Q: The target is a phosphohistidine phosphatase from unclassified Bacteroidota, or possibly one domain of it: MKKIILVRHAKAEDTITSSDKERSLVAKGKKQAQFVAEKLKKIITPDLIITSSAFRALETAIIFATEMDYPHSKIVLNEQLYYDYDKYFLVELISNYKNIDTVFIFGHNMPISEVAYDLAVGYKKSMQKSEALGIKFNVSDWNDVLKTNGEVFINQLPQ

The starting minibinder is: LSSRRRRENDREERKLMKLVKRFLRDSLNLDDDDDDDGDRSLSGEEVDELADDLEDLIKNYFEQKDRQRQQ

Predicted complex (target, then binder):
């Protein structure tokens, strides 16, 4: 059983003072990310956390890692998750890691919502900020994920 | 030109490090009632360990970027 948890970063400042990548979470966004992480802690454990290199995504990933007792030094930043990508890129990225079954991906709209749409049966909408969508695949190898339709087993909203 | 790009990565690394350290300080000040004074104040060892973990994560990321650009 392979599991992908897609997380759209939490609410960030709208004002760009130096660069878009440096925009940080607002207090409401931090609390919403904390709430979602607390709910997920009870039902799932990450084997791997990969995040966009944008600070707002990294902050969201740190909040989840802290709440879920995931070692912060093991968080992986990936620059491509800040830009455009598809399900083929995502599955190939994940497949480079050994002995993992459950992966958390922190990213941005629209790419994260498009991947959700393409991987999850019946999920036909854009992901909200701080939303966590868990998709499970009844396969034993990451290379087989794209041959199957994923089933939504987690859909945690920030409330 | 390649030395210029290395200097840019160094500046970006320092900026991200500052942002992460600010985030950690602000997270200690998040309102969770003031009842968790032990966890909120974190021991010097706990703060050092958390900061070291995040520094390693950032350093490894920029080292990987530098290697990719040299190829």
């Amino acid at each position: 059983m392979k599991k992908i948890i897609l997380v759209r970063h939490a609410k960030a400042e709208d004002t760009i003072t130096s660069s878009d990548k440096e925009r940080s979470l607002v207090a409401k966004g931090k609390k919403q990310a904390q709430f979602v992480a607390e709910k997920l802690k009870k039902i799932i454990t990450p084997d791997l956390i990969i995040t966009s290199s944008a600070f707002r995504a990294l902050e969201t990933a740190i909040i989840f890692a802290t709440e879920m007792d995931y070692p912060h030094s093991k968080i992986v930043l990936n620059e491509q998750l800040y830009y455009d990508y598809d399900k083929y890129f995502l599955v190939e990225l994940i497949s480079n890691y050994k002995n993992i079954d459950t992966v958390f991906i922190f990213g941005h709209n629209m790419p994260i919502s498009e991947v959700a749409y393409d991987l999850a049966v019946g999920y036909k909408k854009s992901m909200q900020k701080s939303e966590a969508l868990g998709i499970k695949f009844n396969v034993s190898d990451w290379n087989d994920v794209l041959k199957t339709n994923g089933e939504v087993f987690i859909n945690q909203l920030p409330q | 030109l390649s030395s210029r790009r290395r200097r840019e990565n160094d500046r970006e690394e320092r900026k991200l490090m500052k942002l992460v350290k600010r985030f950690l300080r602000d997270s200690l000040n998040l309102d969770d009632d003031d009842d968790d004074d032990g966890d909120r104040s974190l021991s010097g060892e706990e703060v050092d360990e958390l900061a070291d973990d995040l520094e390693d994560l950032i350093k490894n990321y920029f080292e990987q970027k530098d290697r990719q650009r040299q190829q």

A: All structures and binding effects here come from computed models, not measurements.

Q: Does a binder with alanine in place of Phe23, asparagine in place of Asp26 and tryptophan in place of Leu54 bind better, or are these liabilities?

A: Together they're a predicted liability, with no reliable binding arrangement. In the parent sequence, Phe23 rests against target Lys30, Glu59, Ile62 and Ile63, Leu54 meets target Ile62 and His72, and Asp26 only grazes target Lys30. Alanine may leave a hollow, and tryptophan may crowd its neighbours.

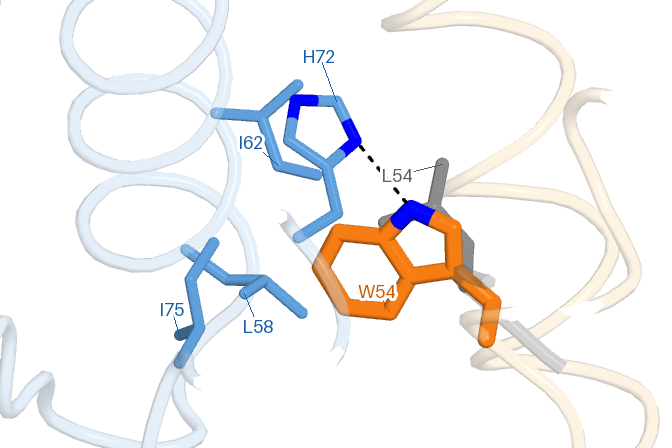
Tryptophan (orange) in place of Leu54 (gray), with target Leu58, Ile62, His72 and Ile75 (blue). Each close-up shows one of several predicted models, with close polar atoms joined by dashes; only those that persist from model to model count as bonds in the text.

Q: Is the effect of methionine in place of Phe23 and aspartate in place of Leu54 positive, negative or null?

A: Strongly negative for predicted affinity, and the candidate finds no convincing placement. Both original residues touch target Ile62, so losing a ring and introducing a charge plausibly spoil one hydrophobic patch.

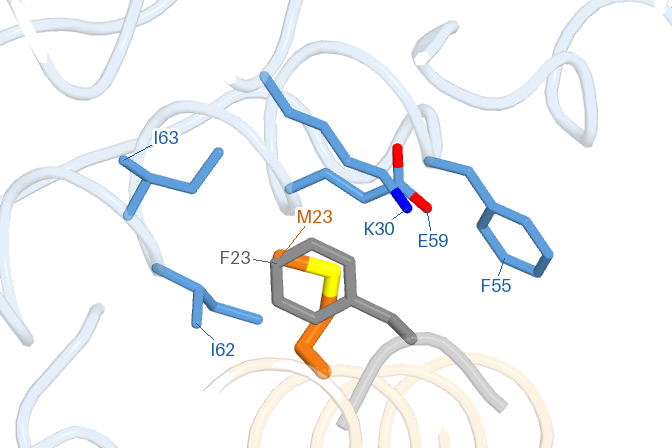
Methionine in place of Phe23, with target Lys30, Glu59, Ile62 and Ile63.

Q: Do phenylalanine in place of Leu19, phenylalanine in place of Asp53 and arginine in place of Tyr61 damage the interface?

A: Yes, predicted binding suffers badly, and the docking is uncertain. Originally Leu19 meets target Glu22 and Phe55, Asp53 meets target His72 and Ser73, and Tyr61 meets target Ser53 and Leu77. Both binder helices change, so blame is hard to assign.

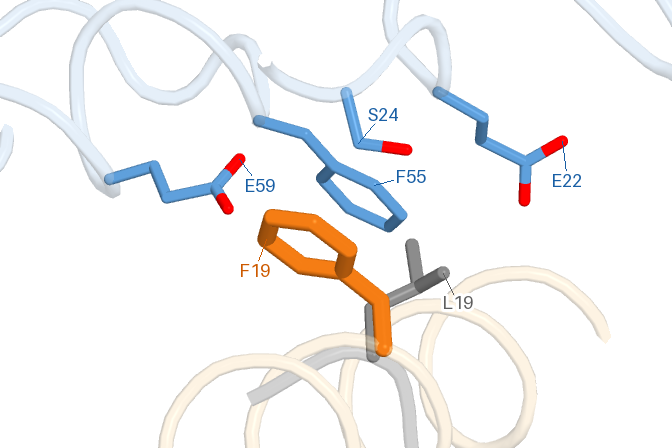
Phenylalanine in place of Leu19, with target Glu22, Ser24, Phe55 and Glu59.

Q: Do proline in place of Leu30, glutamine in place of Leu57 and isoleucine in place of Tyr61 help or hurt?

A: They're a large predicted liability, leaving no dependable complex. Leu30, in the binder's loop, has no lasting target contact. Leu57 lies against target Ile75 and Leu77, and Tyr61 shares Leu77, so the second helix may lose its hold on that strand.

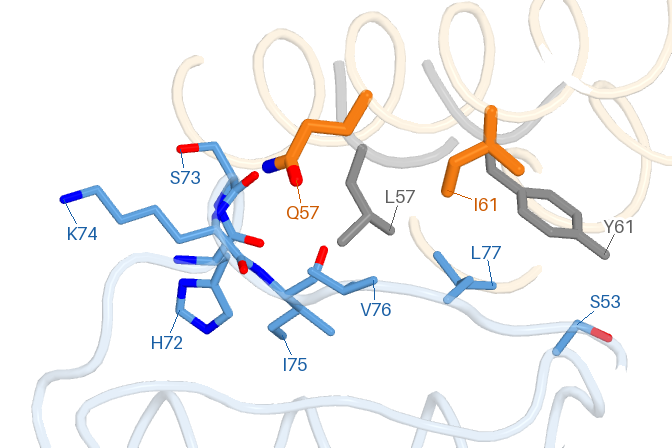
Glutamine in place of Leu57 and isoleucine in place of Tyr61, overlaid on the parent's pose near target Ser53, Ile75 and Leu77.

Q: Is the effect of glutamate in place of Leu19 and isoleucine in place of Tyr61 positive, negative or null?

A: Strongly negative in the prediction, with the binder's position unresolved. Glutamate could be repelled by target Glu22, while isoleucine lacks the ring that reaches target Ser53 and Leu77.

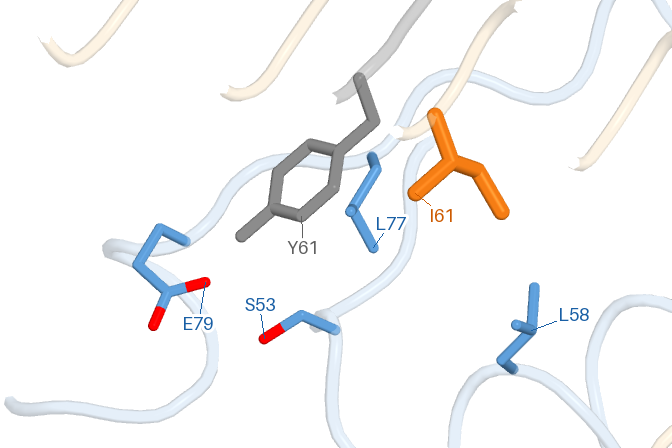
Isoleucine in place of Tyr61, with target Ser53, Leu58, Leu77 and Glu79.

Q: Do histidine in place of Leu19, tyrosine in place of Arg40 and glutamine in place of Glu46 damage the interface?

A: No, predicted binding benefits greatly, and this becomes the parent sequence. His19 keeps leucine's contact with target Phe55 and hydrogen-bonds to target Glu59. Where Arg40 had no stable partner, Tyr40 brings the loop against target Lys30, Gln34 and Ile63. The previously unengaged position 46 now brushes target Thr66, though Tyr61 leaves target Ser53. The hydrogen bond and loop contacts may both contribute.

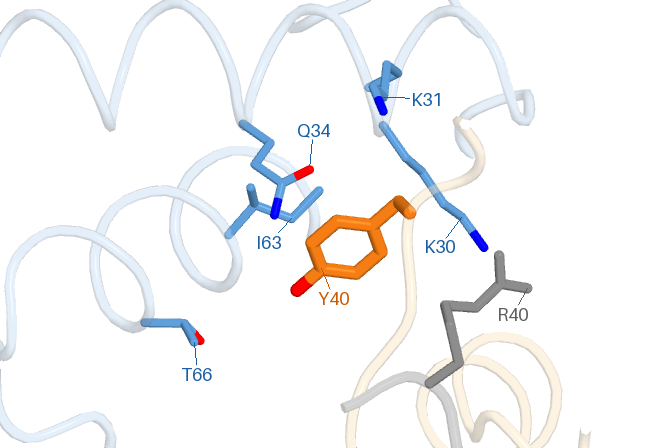
Tyrosine in place of Arg40, with the old binder overlaid on the new pose near target Lys30, Gln34 and Ile63.

Q: Do phenylalanine in place of Leu28 and alanine in place of Leu57 improve binding, or are they liabilities?

A: They improve predicted binding, and both carry forward. Unlike Leu28, Phe28 reaches target Ile63 and Thr66. Ala57 trades target Ile75 and Leu77 for Ser73. Binder Ser27 and Tyr61 gain hydrogen bonds to target Lys30 and Ser53 respectively, while Tyr40 moves from target Lys30 to Thr66. The smaller alanine may let its helix settle more comfortably.

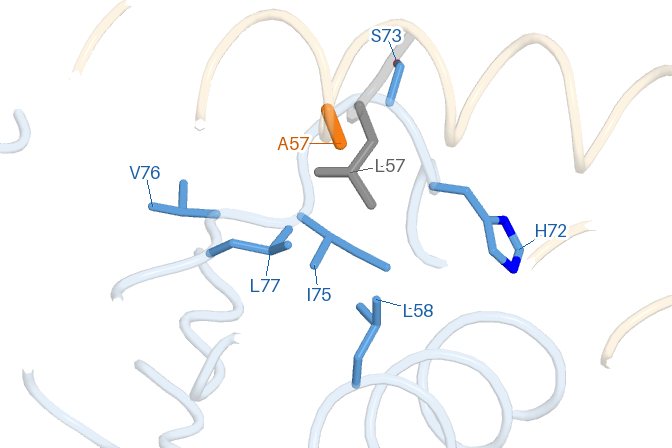
Alanine in place of Leu57, with target Ser73, Ile75 and Leu77.

Q: Is the effect of methionine in place of Asp26 and phenylalanine in place of Asp39 positive, negative or null?

A: Essentially null for predicted affinity, so the parent stays. Position 26 still skims target Lys30. Asp39 hardly reaches target Gln34, whereas Phe39 contacts Lys30 and Gln34 and hydrogen-bonds to the latter through its backbone. Why this brings no gain is unclear.

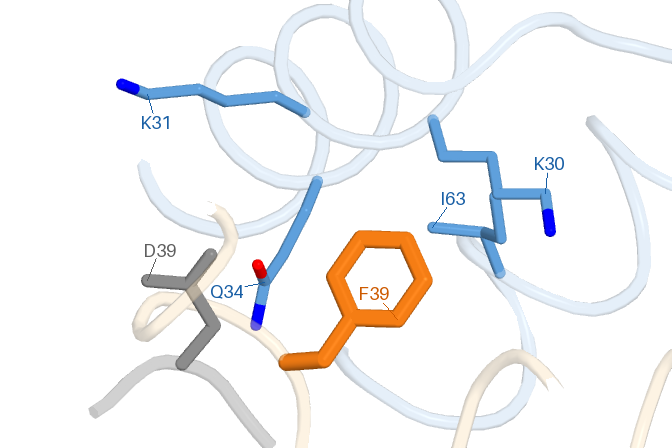
Phenylalanine in place of Asp39, with target Lys30, Lys31 and Gln34.

Q: Do histidine in place of Lys15 and histidine in place of Tyr40 damage the interface?

A: No, predicted binding holds, though neither is kept. A hydrogen bond replaces Lys15's salt bridge to target Glu22. His40 gives up target Thr66 and only skirts Gln34 and Glu67, and binder Leu16 loses target Leu58. These contacts seem to have some slack.

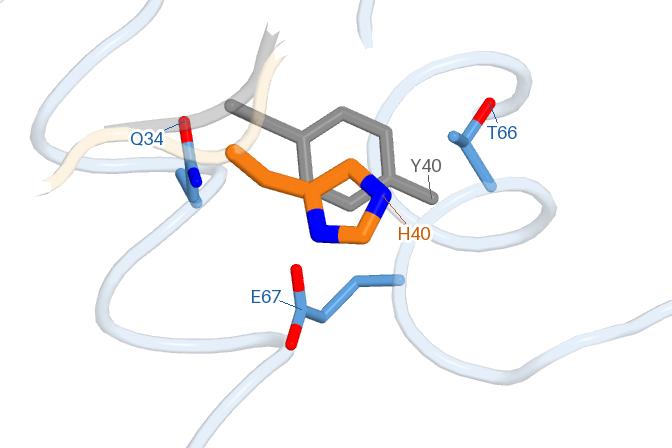
Histidine in place of Tyr40, with target Gln34, Thr66 and Glu67.

Q: Does histidine in place of Lys15, with aspartate in place of Leu54, help or hurt?

A: The pair is a severe predicted liability, with no credible docking. His15 was just tolerated, so suspicion falls on Asp54, which would bury a charge where leucine meets target Ile62 and His72.

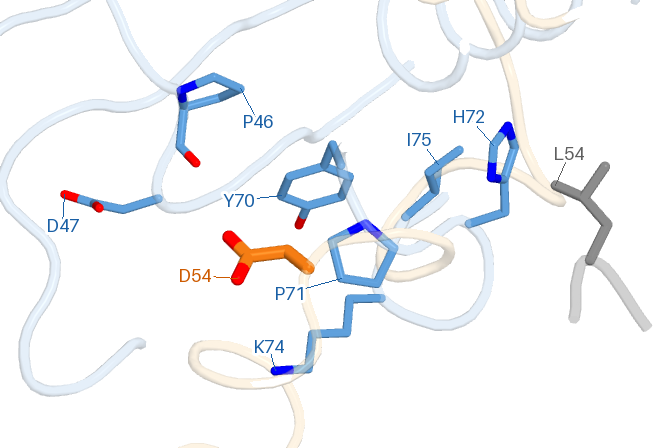
Aspartate in place of Leu54, overlaid on the parent's pose near target His72 and Ile75.

Q: Is the effect of glutamate in place of Asp36 and isoleucine in place of Lys65 positive, negative or null?

A: About null as modelled, so the parent stands. Loop position 36 stays unengaged. Ile65 forfeits the salt bridge to target Glu79, suggesting that this bridge is dispensable.

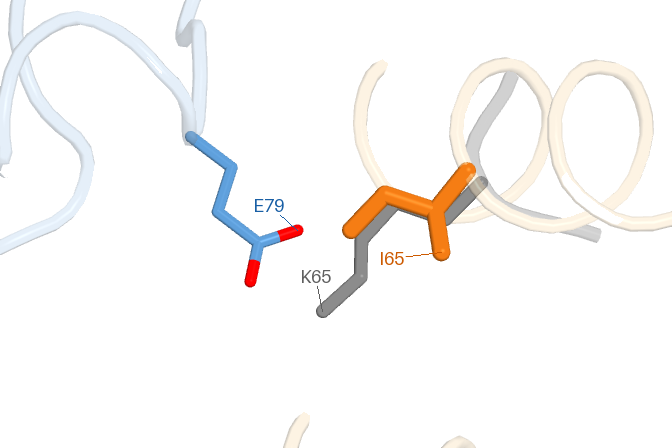
Isoleucine in place of Lys65, with target Glu79.

Q: Do methionine in place of Val20 and arginine in place of Tyr61 damage the interface?

A: Yes, predicted binding suffers greatly. Met20 turns valine's faint contacts into fuller ones with target Phe55, Leu58, Glu59 and Ile62. Arg61 keeps target Leu77 and forms a salt bridge with Glu79, but loses Asn78 and the hydrogen bond to Ser53. Binder Lys65 loses its own bridge, and Leu54 leaves target His72. The new contacts apparently cannot replace tyrosine's ring and hydroxyl.

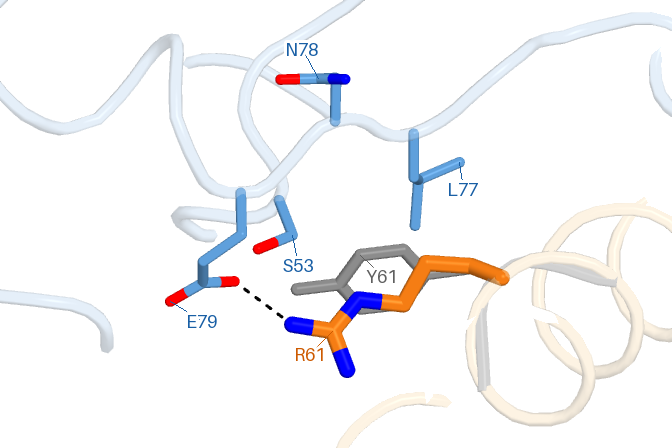
Arginine in place of Tyr61, with target Ser53, Leu77, Asn78 and Glu79.

Q: Do asparagine in place of His19 and histidine in place of Ala57 improve binding, or are they liabilities?

A: They're a large predicted liability. Asn19 retains target Phe55 and the hydrogen bond to Glu59, but drops one that His19 makes to Ser24. His57 adds target Lys74 and a hydrogen bond to Ser73's backbone, yet binder Asp53 loses target His72 and Tyr61 loses target Asn78. Bulk at 57 may displace the helix.

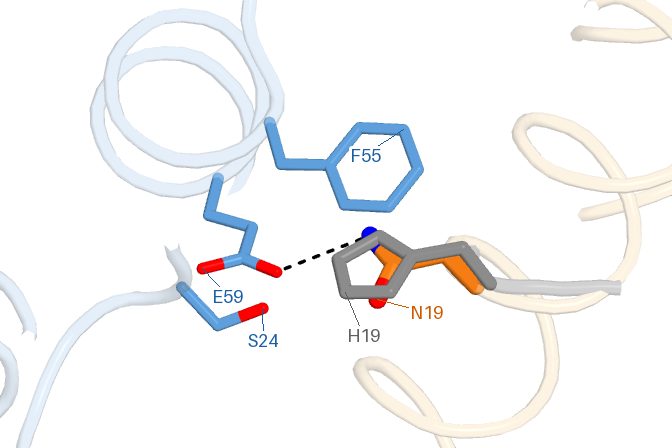
Asparagine in place of His19, with target Ser24, Phe55 and Glu59.

Q: Is the effect of threonine in place of Val20, glutamine in place of Asp53 and leucine in place of Ala57 positive, negative or null?

A: Strongly negative, by prediction. Position 20 remains marginal, Gln53 adds hydrogen bonds to the backbone of target His72 and Ser73, and Leu57 regains target Leu77. However, binder Tyr61 loses target Asn78 and Glu79, again suggesting that a larger residue at 57 unsettles it.

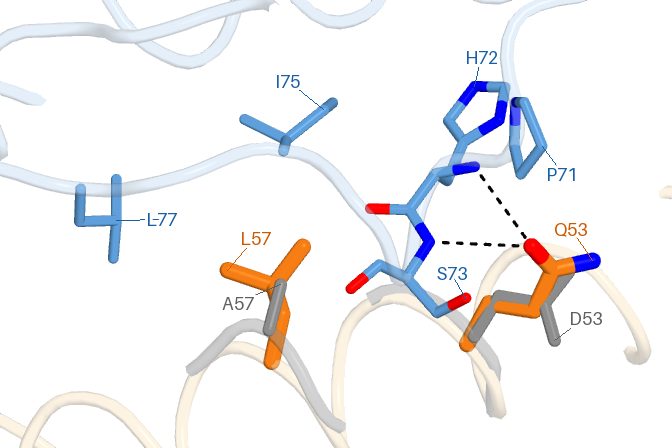
Leucine in place of Ala57 and glutamine in place of Asp53, with target His72, Ser73 and Leu77.

Q: Do methionine in place of Ser27, valine in place of Tyr61 and tryptophan in place of Lys65 damage the interface?

A: Yes, predicted binding suffers heavily, and no trustworthy arrangement emerges. The groups that bond to target Lys30, Ser53 and Glu79 all disappear. Losing Tyr61 is a likely cause, given its other replacements.

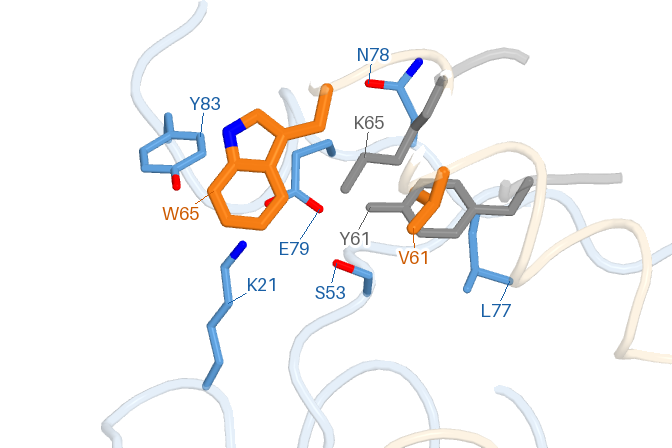
Valine in place of Tyr61 and tryptophan in place of Lys65, with target Ser53, Leu77 and Glu79.

Q: Do isoleucine in place of Asp39 and isoleucine in place of Leu50 help or hurt?

A: They improve predicted binding, giving a new parent sequence. Ile39 nestles against target Lys30, Lys31 and Ile63, and its backbone hydrogen-bonds to Gln34. Ile50 keeps leucine's contact with target His72. Phe39 brought no gain, so reaching Lys31 and Ile63 may matter, though Ile50 could contribute.

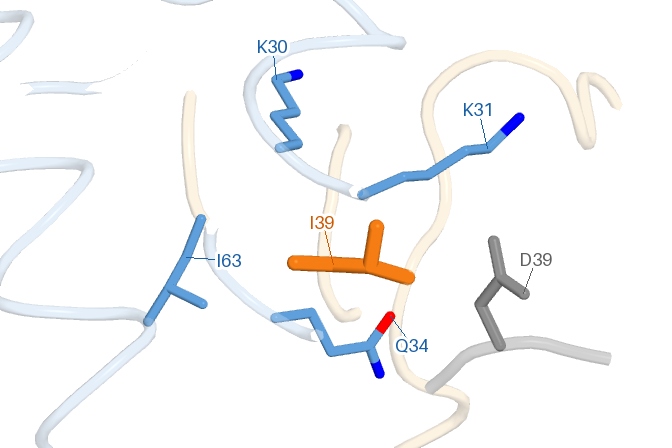
Isoleucine in place of Asp39, with the old binder overlaid on the new pose near target Lys30, Lys31, Gln34 and Ile63.

Q: Is the effect of arginine in place of Phe23 and valine in place of Ile39 positive, negative or null?

A: Strongly negative in the model. The binder shifts, and Arg23 abandons the patch around target Ile62 for Ser24 and Phe55. Val39 only brushes target Lys31, and binder Lys15 and His19 lose their bonds to target Glu22 and Glu59. A charge probably suits phenylalanine's site poorly.

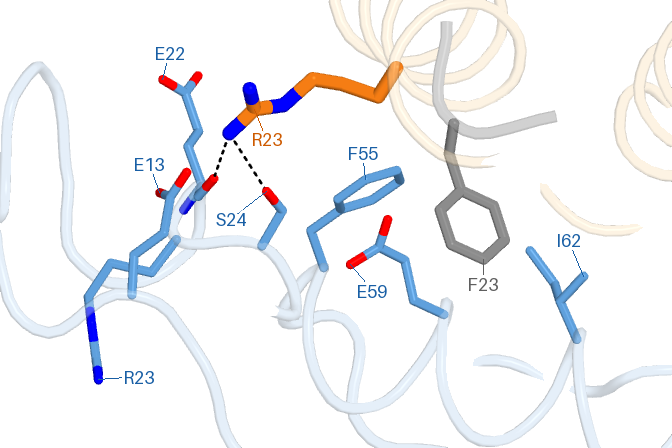
Arginine in place of Phe23, with target Ser24, Phe55, Glu59 and Ile62.

Q: Do threonine in place of Ser27 and glutamate in place of Asp56 damage the interface?

A: No, predicted binding holds, and the parent stays. Thr27 preserves the hydroxyl that bonds to target Lys30, and the longer Glu56 makes fuller contact with target Ser73. Both substitutions conserve the chemistry.

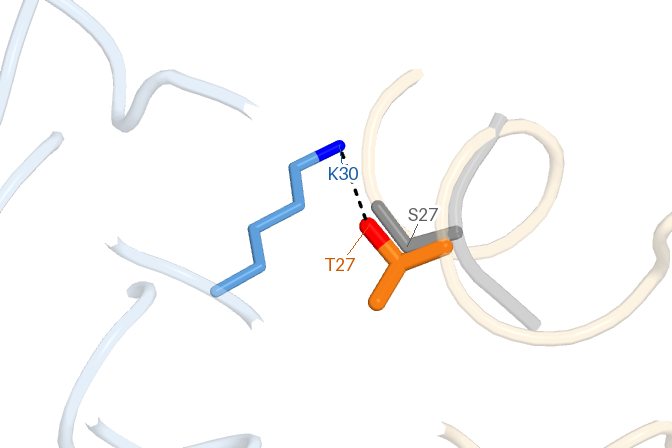
Threonine in place of Ser27, with target Lys30.

Q: Do valine in place of Leu16, tyrosine in place of Phe23 and arginine in place of Asp35 help or hurt?

A: Neither; they're predicted to be about neutral and aren't kept. Val16 retains target Phe55 but loses Leu58, and position 35 stays unengaged. Tyr23 keeps most of phenylalanine's contacts, giving up target Ile63 but hydrogen-bonding to Glu59's backbone. Preserving the ring appears sufficient.

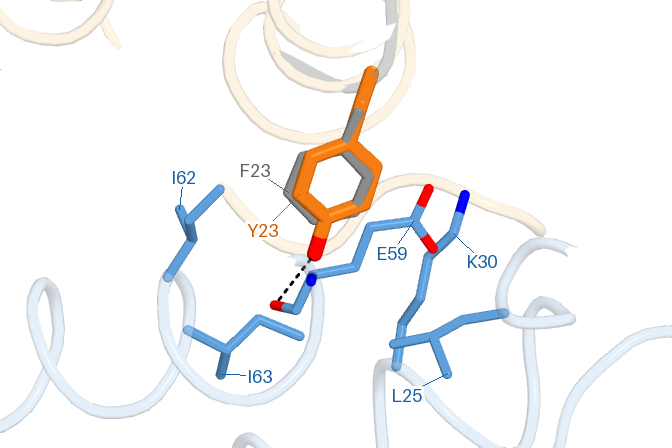
Tyrosine in place of Phe23, with target Lys30, Glu59, Ile62 and Ile63.

Q: Which candidate is best overall?

A: The one carrying His19, Phe28, Ile39, Tyr40, Gln46, Ile50 and Ala57, which has a confidently modelled interface and far better predicted binding than the start: LSSRRRRENDREERKLMKHVKRFLRDSFNLDDDDDDDGIYSLSGEQVDEIADDLEDAIKNYFEQKDRQRQQ

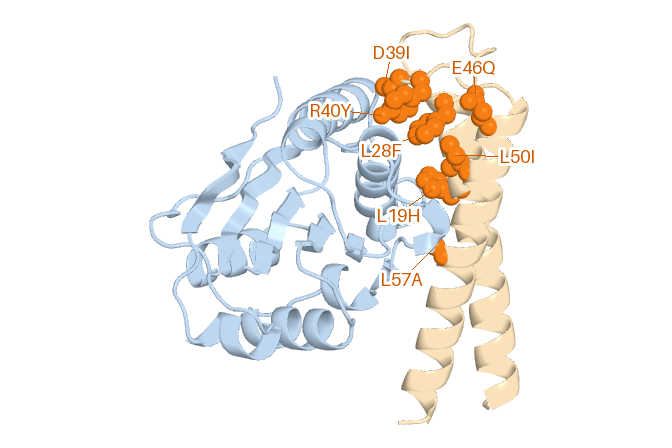
The final complex, with the target pale blue, the binder pale orange and side chains that differ from the start as orange spheres.

Q: What does this target want from a binder?

A: On the binder's first helix, the predictions favor an aromatic ring at 23 against target Ile62, histidine at 19 between target Phe55 and Glu59, and phenylalanine at 28 by target Thr66. In the loop, they favor isoleucine at 39 against target Lys30, Lys31 and Ile63, with Tyr40 alongside. On the second helix, they favor leucine at 54 against target Ile62 and His72, a small residue at 57, and tyrosine at 61 spanning target Ser53 and Leu77.

The salt bridges from binder Lys15 and Lys65 look negotiable. The predictions argue against charge at 23 or 54, bulk at 57 and any tested replacement of Tyr61, although these lessons all come from combined substitutions.